# Tuning a nanobody against a 4-vinyl reductase

The target is the bacterial 4-vinyl reductase 4VR, or possibly one domain of it. The site is a largely helical surface, with a hydrophobic stretch beside a more polar one.

Target sequence: MTSVEAFRGLHYPNKIGRLCFLSLEEVMGQNGVKALLRLADLHQYLDAYPPNDLKREFPFEAIAAYSVALGTMYGPRGARGLELRAGRVAFSLGLKEFGPLLGMADLALKLMPITMKLKIALNATAQTFDRFSDQASHVEEERGQFVYHITKCSNCISRPEPGPVFYIARGIIEEATAWVSGGRRFAVEQCSCMAQGAPSCSFNIGKEPLE

Starting nanobody: QVQLVESGGGLVQAGGSLRLSCAVSGRTSSINAVGWFRQAPGKEREFVAGIHLMVGVTYVADSAKGRFTISRDNAKNSVYLQMDSLKPEDTALYYCAATKFVLLSAVFRPELYDYWGQGTQVTVSS

A model of the two together, with the target as the first chain:
């Protein structure tokens, strides 16, 4: 079993770190992000967010640090809501920054069955993180659901209480499925957490729209 | 893991035709697209045509539209580039490549391709 502390020193590209802070800024404002950065001991970003490039310099530890700080500032329910919304914003901003990689406007994709659209969108999301960051992720297909696996997870590092609480990732997955389906909603639940001893941080995605 | 072998290159007169073949072997179930790229001396590698294997959709670069056709033969694990109405500007080293990326847009992006063939020379004389 891999200790999540082994993921210290792994990185996202600066562009992803920048998108995370811009997304938080959208949901809580600039002053809110400054307060968050101070509480999370991320002072290096107070004057400038990470640069807009693909250098892998945004540390995994920063994800867990601001997530824990959000919990302190807003309580667990408030932090969950903020992180879910920030995740949806991050997906939308990521489309602009990684748009050619997402290819979802192609006419042939628009004609596909919804299950194929989900399969492409979920795999593309996982492959983007896997290709451009140290986050290892992949998707499995089961009879009634897809399973999105993160096997090198940033959110689990040094958390006071381990749990399936990677809400910004859940928000990204929710928005990916909504975007590819034209606004349909699908059940998304984190079902496992590496900080609790599981082999991956995993999310179940139902194949049937909720509405 | 995945190996790509191009064939069919050669010398051809302007206005002529040529068919390139790309034989794909190894763990072929892991790839989601096959593309043809070309590079003339002193120029950057450019996309020519590609096929997304999961969806079956094909793409042809604007410079080759109406003249080049990409197709596949699943039984032979092969992808073909039929090049008609060839111009001297088509002279280049042609590469077959494969990507594990599932995205349709990855078909155009050489930086997203994981496996590359050695290339086959196409020379179009005037």

Both chains are numbered sequentially, without an antibody numbering scheme. The nanobody's CDR2 loop lies against target Met112, Met116 and Ile120, while CDR3 reaches from target Leu101 to Gln127, Arg131 and Phe132.

All structures and effects here come from computational prediction and may not reflect real binding. Each mutant is built on, and compared with, the best design so far: the incumbent.

## 1. V57A/F101V

Should V57A/F101V be adopted, the target is predicted to be held more weakly. Binder Val57 in CDR2 grazes target Ala108, and Phe101 in CDR3 rests on target Gln127 and Arg131. Shrinking both leaves no reliable pose, and either could be responsible.

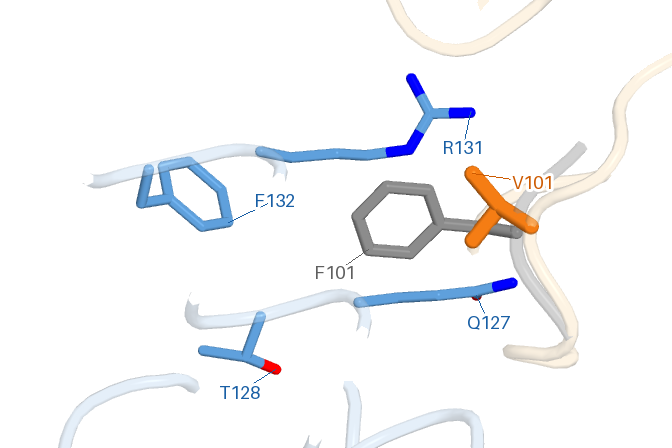
F101V near target Gln127 and Arg131, with the old side chain gray, the new one orange and target residues blue. Dashes in these pictures mark polar contacts in a single prediction; some don't hold up in repeat predictions, and the text doesn't count them.

## 2. V55M

Under V55M, predicted affinity goes down sharply. Binder Val55 in CDR2 sits against target Met112. Methionine is also hydrophobic but longer, and with no dependable pose for the mutant, the cause is unclear.

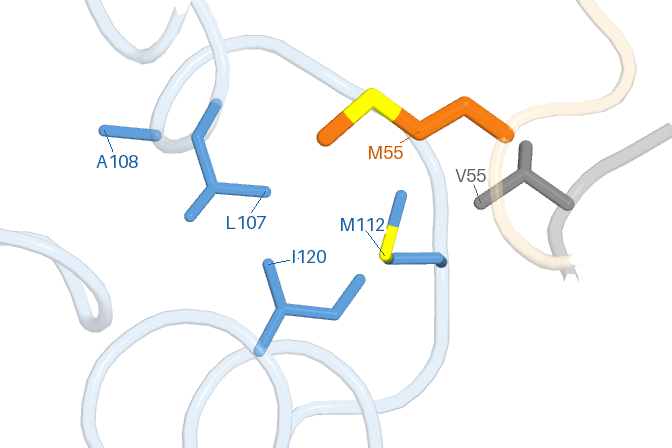
V55M beside target Ala108, Met112 and Ile120.

## 3. E111Q/Y113E

Once E111Q/Y113E is made, the modelled interaction is badly undermined. In CDR3, Glu111 has a backbone hydrogen bond to target Arg131, which Tyr113 brushes. Moving the negative charge and removing the ring yields no credible complex.

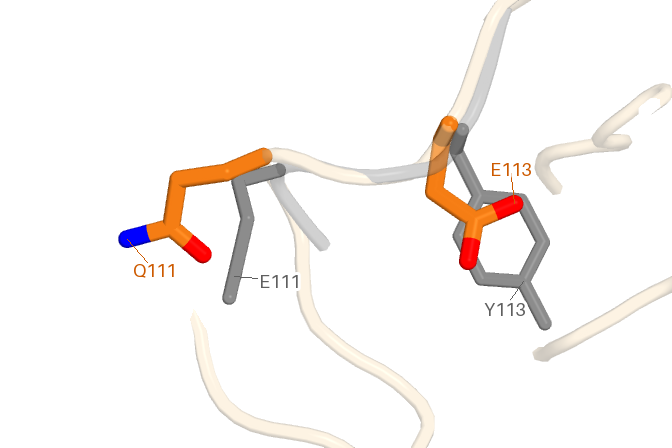
E111Q/Y113E, with no target residue close enough to draw.

## 4. F101M

With F101M, predicted binding goes up. Binder Met101 lies on target Gln127 and Arg131, just as the phenylalanine does. A flexible chain may follow these long side chains better than a rigid ring. This mutant becomes the incumbent.

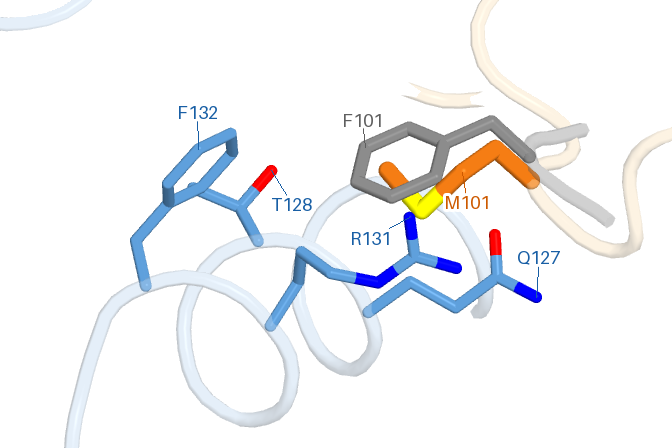
F101M against target Gln127 and Arg131.

## 5. V55M

Should V55M be added to the new incumbent, the expected hold is far weaker. Binder Val55 now only skims target Ala108, Met112 and Ile120, yet lengthening it again leaves the placement uncertain.

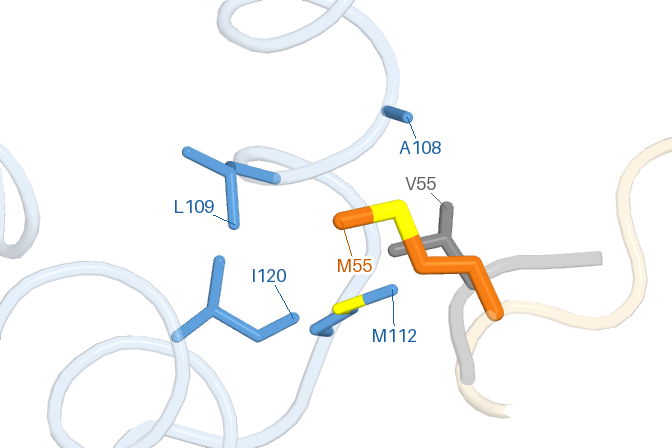
V55M near target Ala108, Leu109, Met112 and Ile120.

## 6. M101T/L104V

Under M101T/L104V, computed affinity falls steeply. In CDR3, Met101 covers target Gln127 and Arg131, and Leu104 meets target Ala105. Both replacements are shorter and beta-branched, so they may fall short of their partners, but no trustworthy pose confirms this.

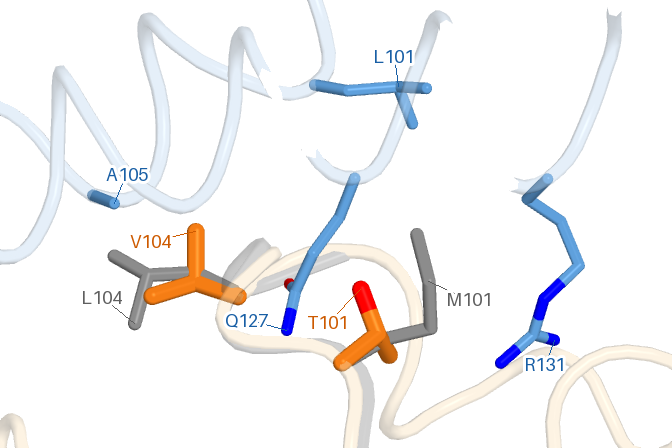
M101T/L104V laid onto the earlier design's pose, near target Leu101, Ala105, Gln127 and Arg131.

## 7. L112M

Once L112M is made, the predicted interaction weakens. Binder Leu112 in CDR3 touches target Phe132 and makes a backbone hydrogen bond to Arg131. Methionine keeps the packing but loses the bond, suggesting that leucine helps position the backbone.

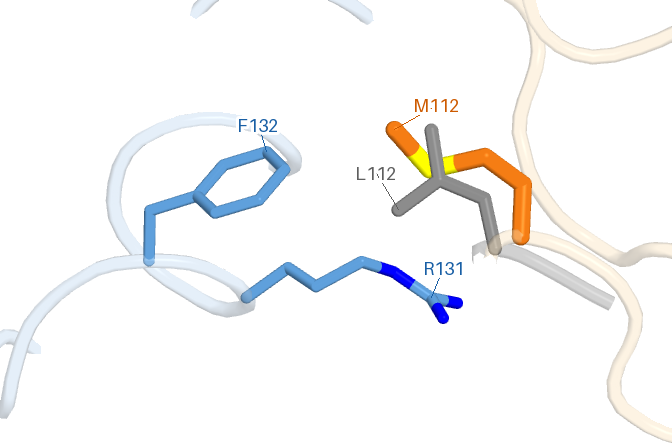
L112M beside target Arg131 and Phe132.

## 8. M101L

With M101L, expected binding goes down. Leucine keeps methionine's contacts with target Gln127 and Arg131, and binder Ser105 even gains a hydrogen bond to the backbone of target Pro100. The contacts don't explain the loss, though an unbranched chain may fit better.

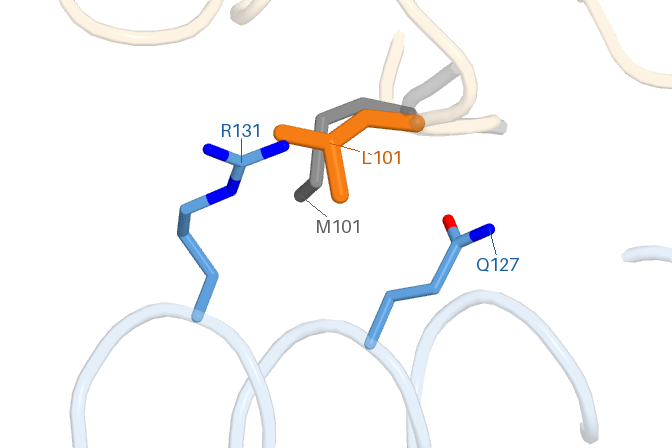
M101L against target Gln127 and Arg131.

## 9. S105D

Should S105D be adopted, the target is predicted to be held much more weakly. Binder Ser105 in CDR3 lightly touches target Leu101, while the aspartate mutant has no convincing pose. A larger, charged group may suit this hydrophobic spot poorly.

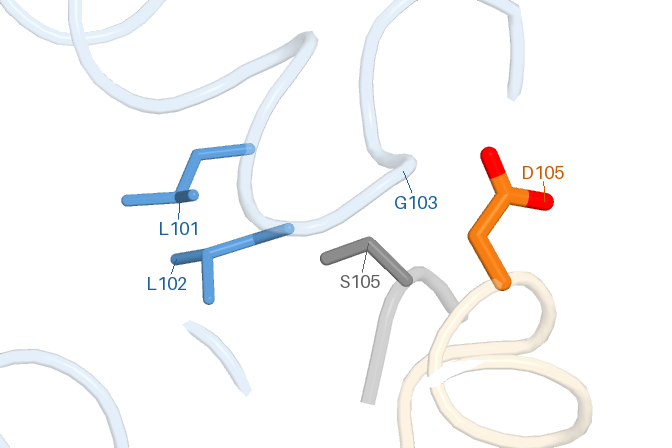
S105D near target Leu101, Leu102 and Gly103.

## 10. R109E/D114N

Under R109E/D114N, modelled affinity drops heavily. In CDR3, Arg109 grazes target Leu101, and Asp114 forms a salt bridge with target Arg131. No reliable complex emerges. Neutral asparagine cannot keep that bridge, but the charge reversal at 109 could also matter.

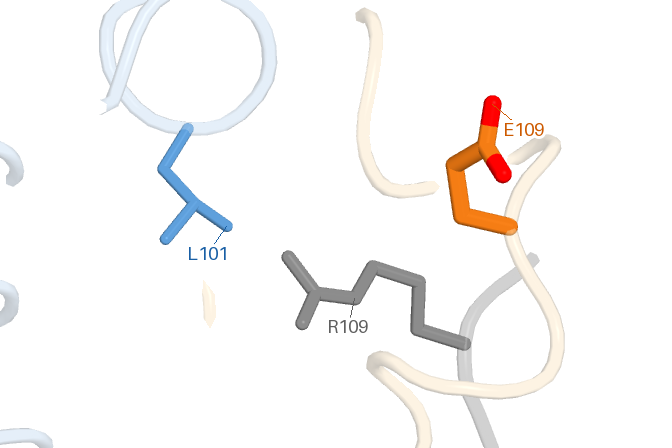
R109E next to target Leu101.

## 11. V102M

Once V102M is made, the predicted interaction is strengthened. Binder Val102 in CDR3 contacts target Ile120, Asn123, Ala124 and Gln127. Methionine packs against Lys119 and Asn123 and keeps the backbone hydrogen bond to Gln127. Reaching the lysine's hydrocarbon stem may be what helps. This is the new incumbent.

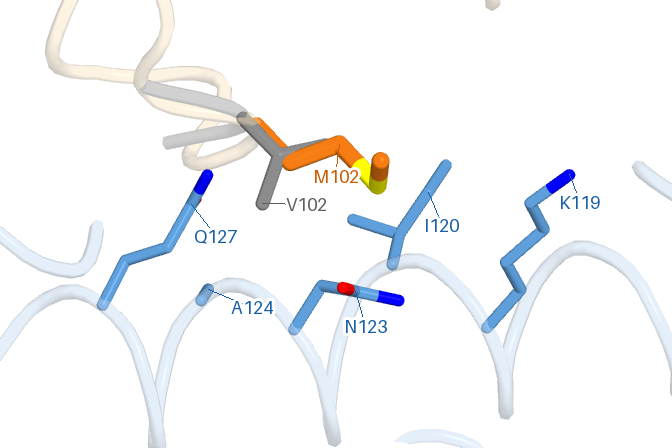
V102M among target Lys119, Ile120, Asn123, Ala124 and Gln127.

## 12. V55M/G56D

With V55M/G56D, computed binding goes far down. In CDR2, Val55 rests on target Ala108 and Met112, while Gly56 has no lasting contact. The mutant cannot be placed with confidence. Replacing glycine may strain the loop, although V55M alone has already fared poorly.

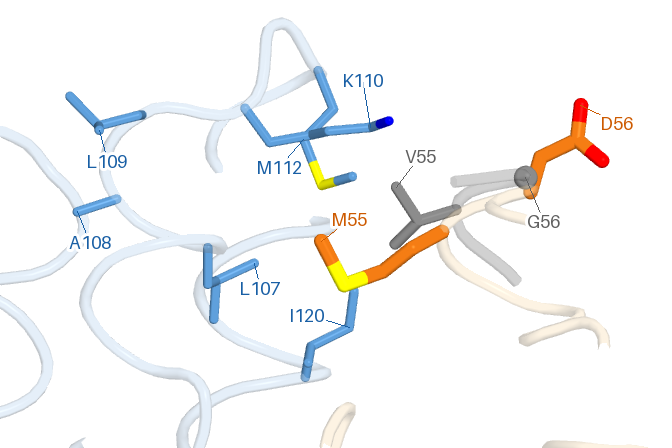
V55M/G56D near target Ala108, Leu109, Lys110 and Met112.

## 13. V55M/L104P

Should V55M/L104P be adopted, the target is predicted to be held far more tightly. Binder position 55 trades target Ala108 and Met112 for Leu109, Met112 and Ile120. In CDR3, Leu104 only brushes target Leu109 and Ile120, whereas Pro104 sits against Ala105 and Ile120.

Compact, rigid proline may free space for methionine in this hydrophobic patch, which would fit V55M's poor showing whenever Leu104 is present. Proline is never tried alone, so the credit belongs to the pair, and both enter the incumbent.

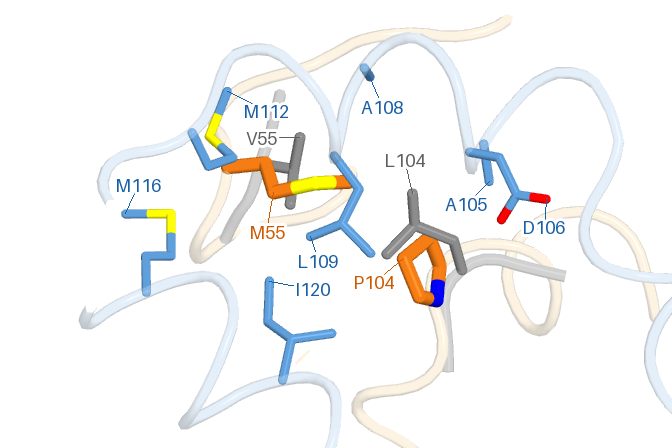
V55M/L104P against target Ala105, Leu109, Met112 and Ile120.

## 14. K100L

Under K100L, expected affinity goes down. Position 100 in CDR3 makes a backbone hydrogen bond to target Gln127 with either side chain, so the contacts leave the decline unexplained.

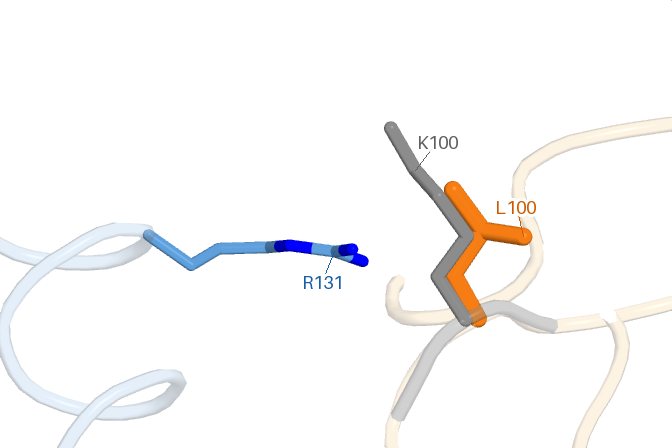
K100L near target Arg131.

## 15. R109H

Once R109H is made, the modelled interaction is roughly preserved. Histidine leans on target Leu101 as arginine does, and binder Leu112 picks up a contact there too. A full positive charge seems unnecessary at 109, but the incumbent stays.

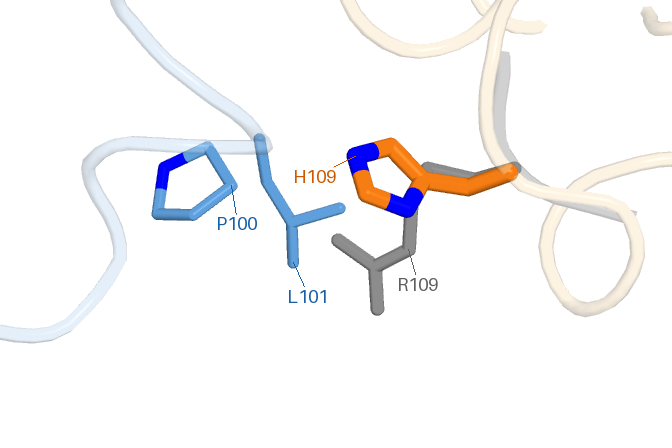
R109H beside target Pro100 and Leu101.

## 16. L112I

With L112I, predicted binding falls sharply. Isoleucine retains the backbone hydrogen bond to target Arg131 but loses Phe132. Farther away, binder Met54, Met55 and Val57 lose target Ile120, Leu109 and Ala108 respectively, while binder Tyr59 and Pro104 gain contacts with target Asp106. Moving one branch point apparently shifts the whole nanobody.

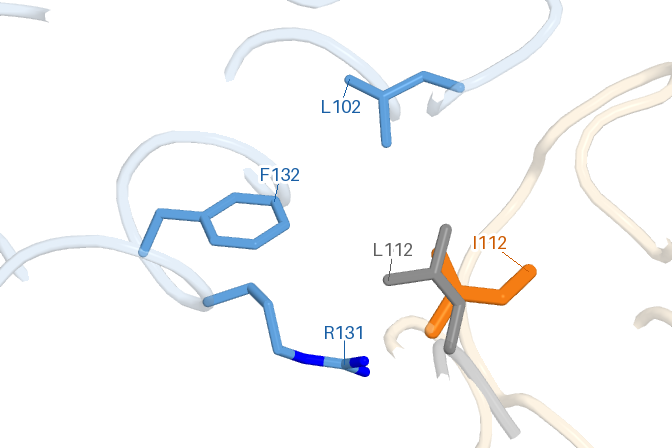
L112I near target Leu102, Arg131 and Phe132.

## 17. S105I

Should S105I be adopted, the computed hold is much weaker. Binder Ser105 now both touches target Leu101 and hydrogen-bonds to its backbone. Isoleucine keeps only the packing, and binder Pro104 loses target Ile120. Together with S105D, this suggests a need for a small, neutral hydrogen-bonding side chain.

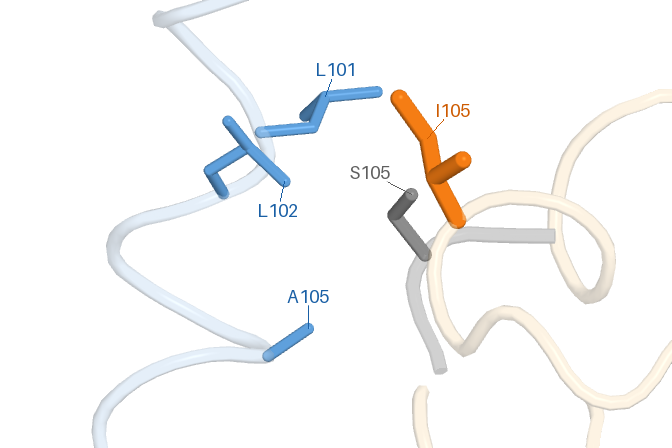
S105I near target Leu101, Leu102 and Ala105.

## 18. Y59S

Under Y59S, predicted affinity goes down steeply. Binder Tyr59 in CDR2 covers target Ala105, whereas serine just grazes target Leu102. Binder Pro104 again loses target Ile120, so the ring may also support the neighboring CDR3 loop.

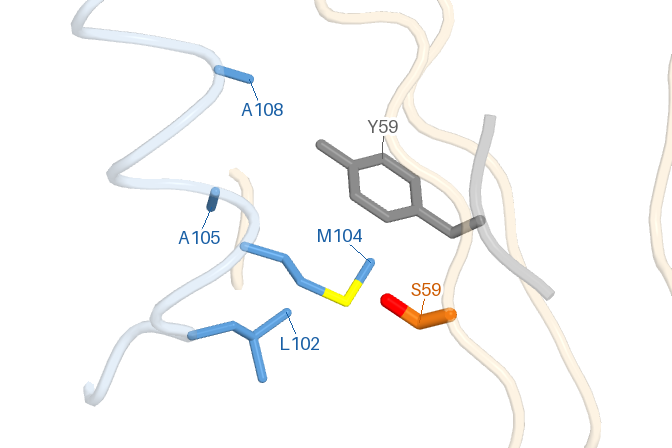
Y59S near target Leu102, Met104, Ala105 and Ala108.

## What this target wants

The best design is mutant 13, carrying V55M/F101M/V102M/L104P, with a confidently modelled interface and far better predicted binding than the start.

Final nanobody: QVQLVESGGGLVQAGGSLRLSCAVSGRTSSINAVGWFRQAPGKEREFVAGIHLMMGVTYVADSAKGRFTISRDNAKNSVYLQMDSLKPEDTALYYCAATKMMLPSAVFRPELYDYWGQGTQVTVSS

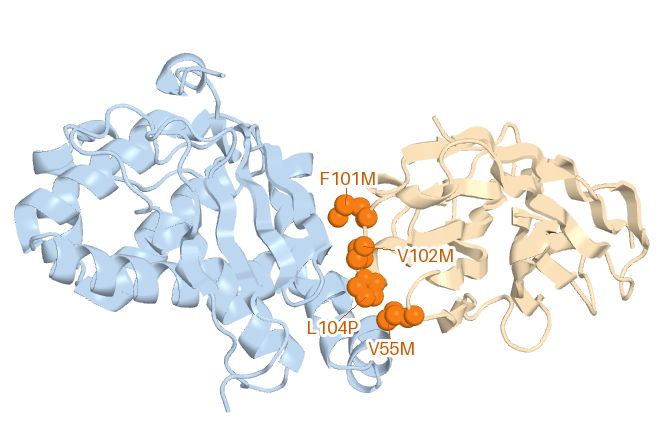
The final complex, with the target pale blue, the binder pale orange and the substituted side chains as orange spheres.

The predictions favor hydrophobic coverage of the target surface from Ala105 to Ala124. Binder Met55 and Pro104 work as a pair around target Ile120, flanked by Met54, Val57 and Leu103, with the large ring of Tyr59 over target Ala105. Toward the polar side, they favor flexible methionines at binder positions 101 and 102, lying along target Lys119, Asn123, Gln127 and Arg131.

The modelled polar anchors are backbone hydrogen bonds from binder Lys100 and Met102 to target Gln127, Ser105's bond to the target Leu101 backbone, and Asp114's salt bridge with target Arg131. Binder position 112 prefers leucine, which both packs against target Phe132 and keeps its backbone bond to Arg131. Position 109 accepts arginine or histidine.

The predictions argue against Met55 while Leu104 remains, leucine at 100 or 101, bulk or negative charge at 105, serine at 59, and even conservative swaps at 112.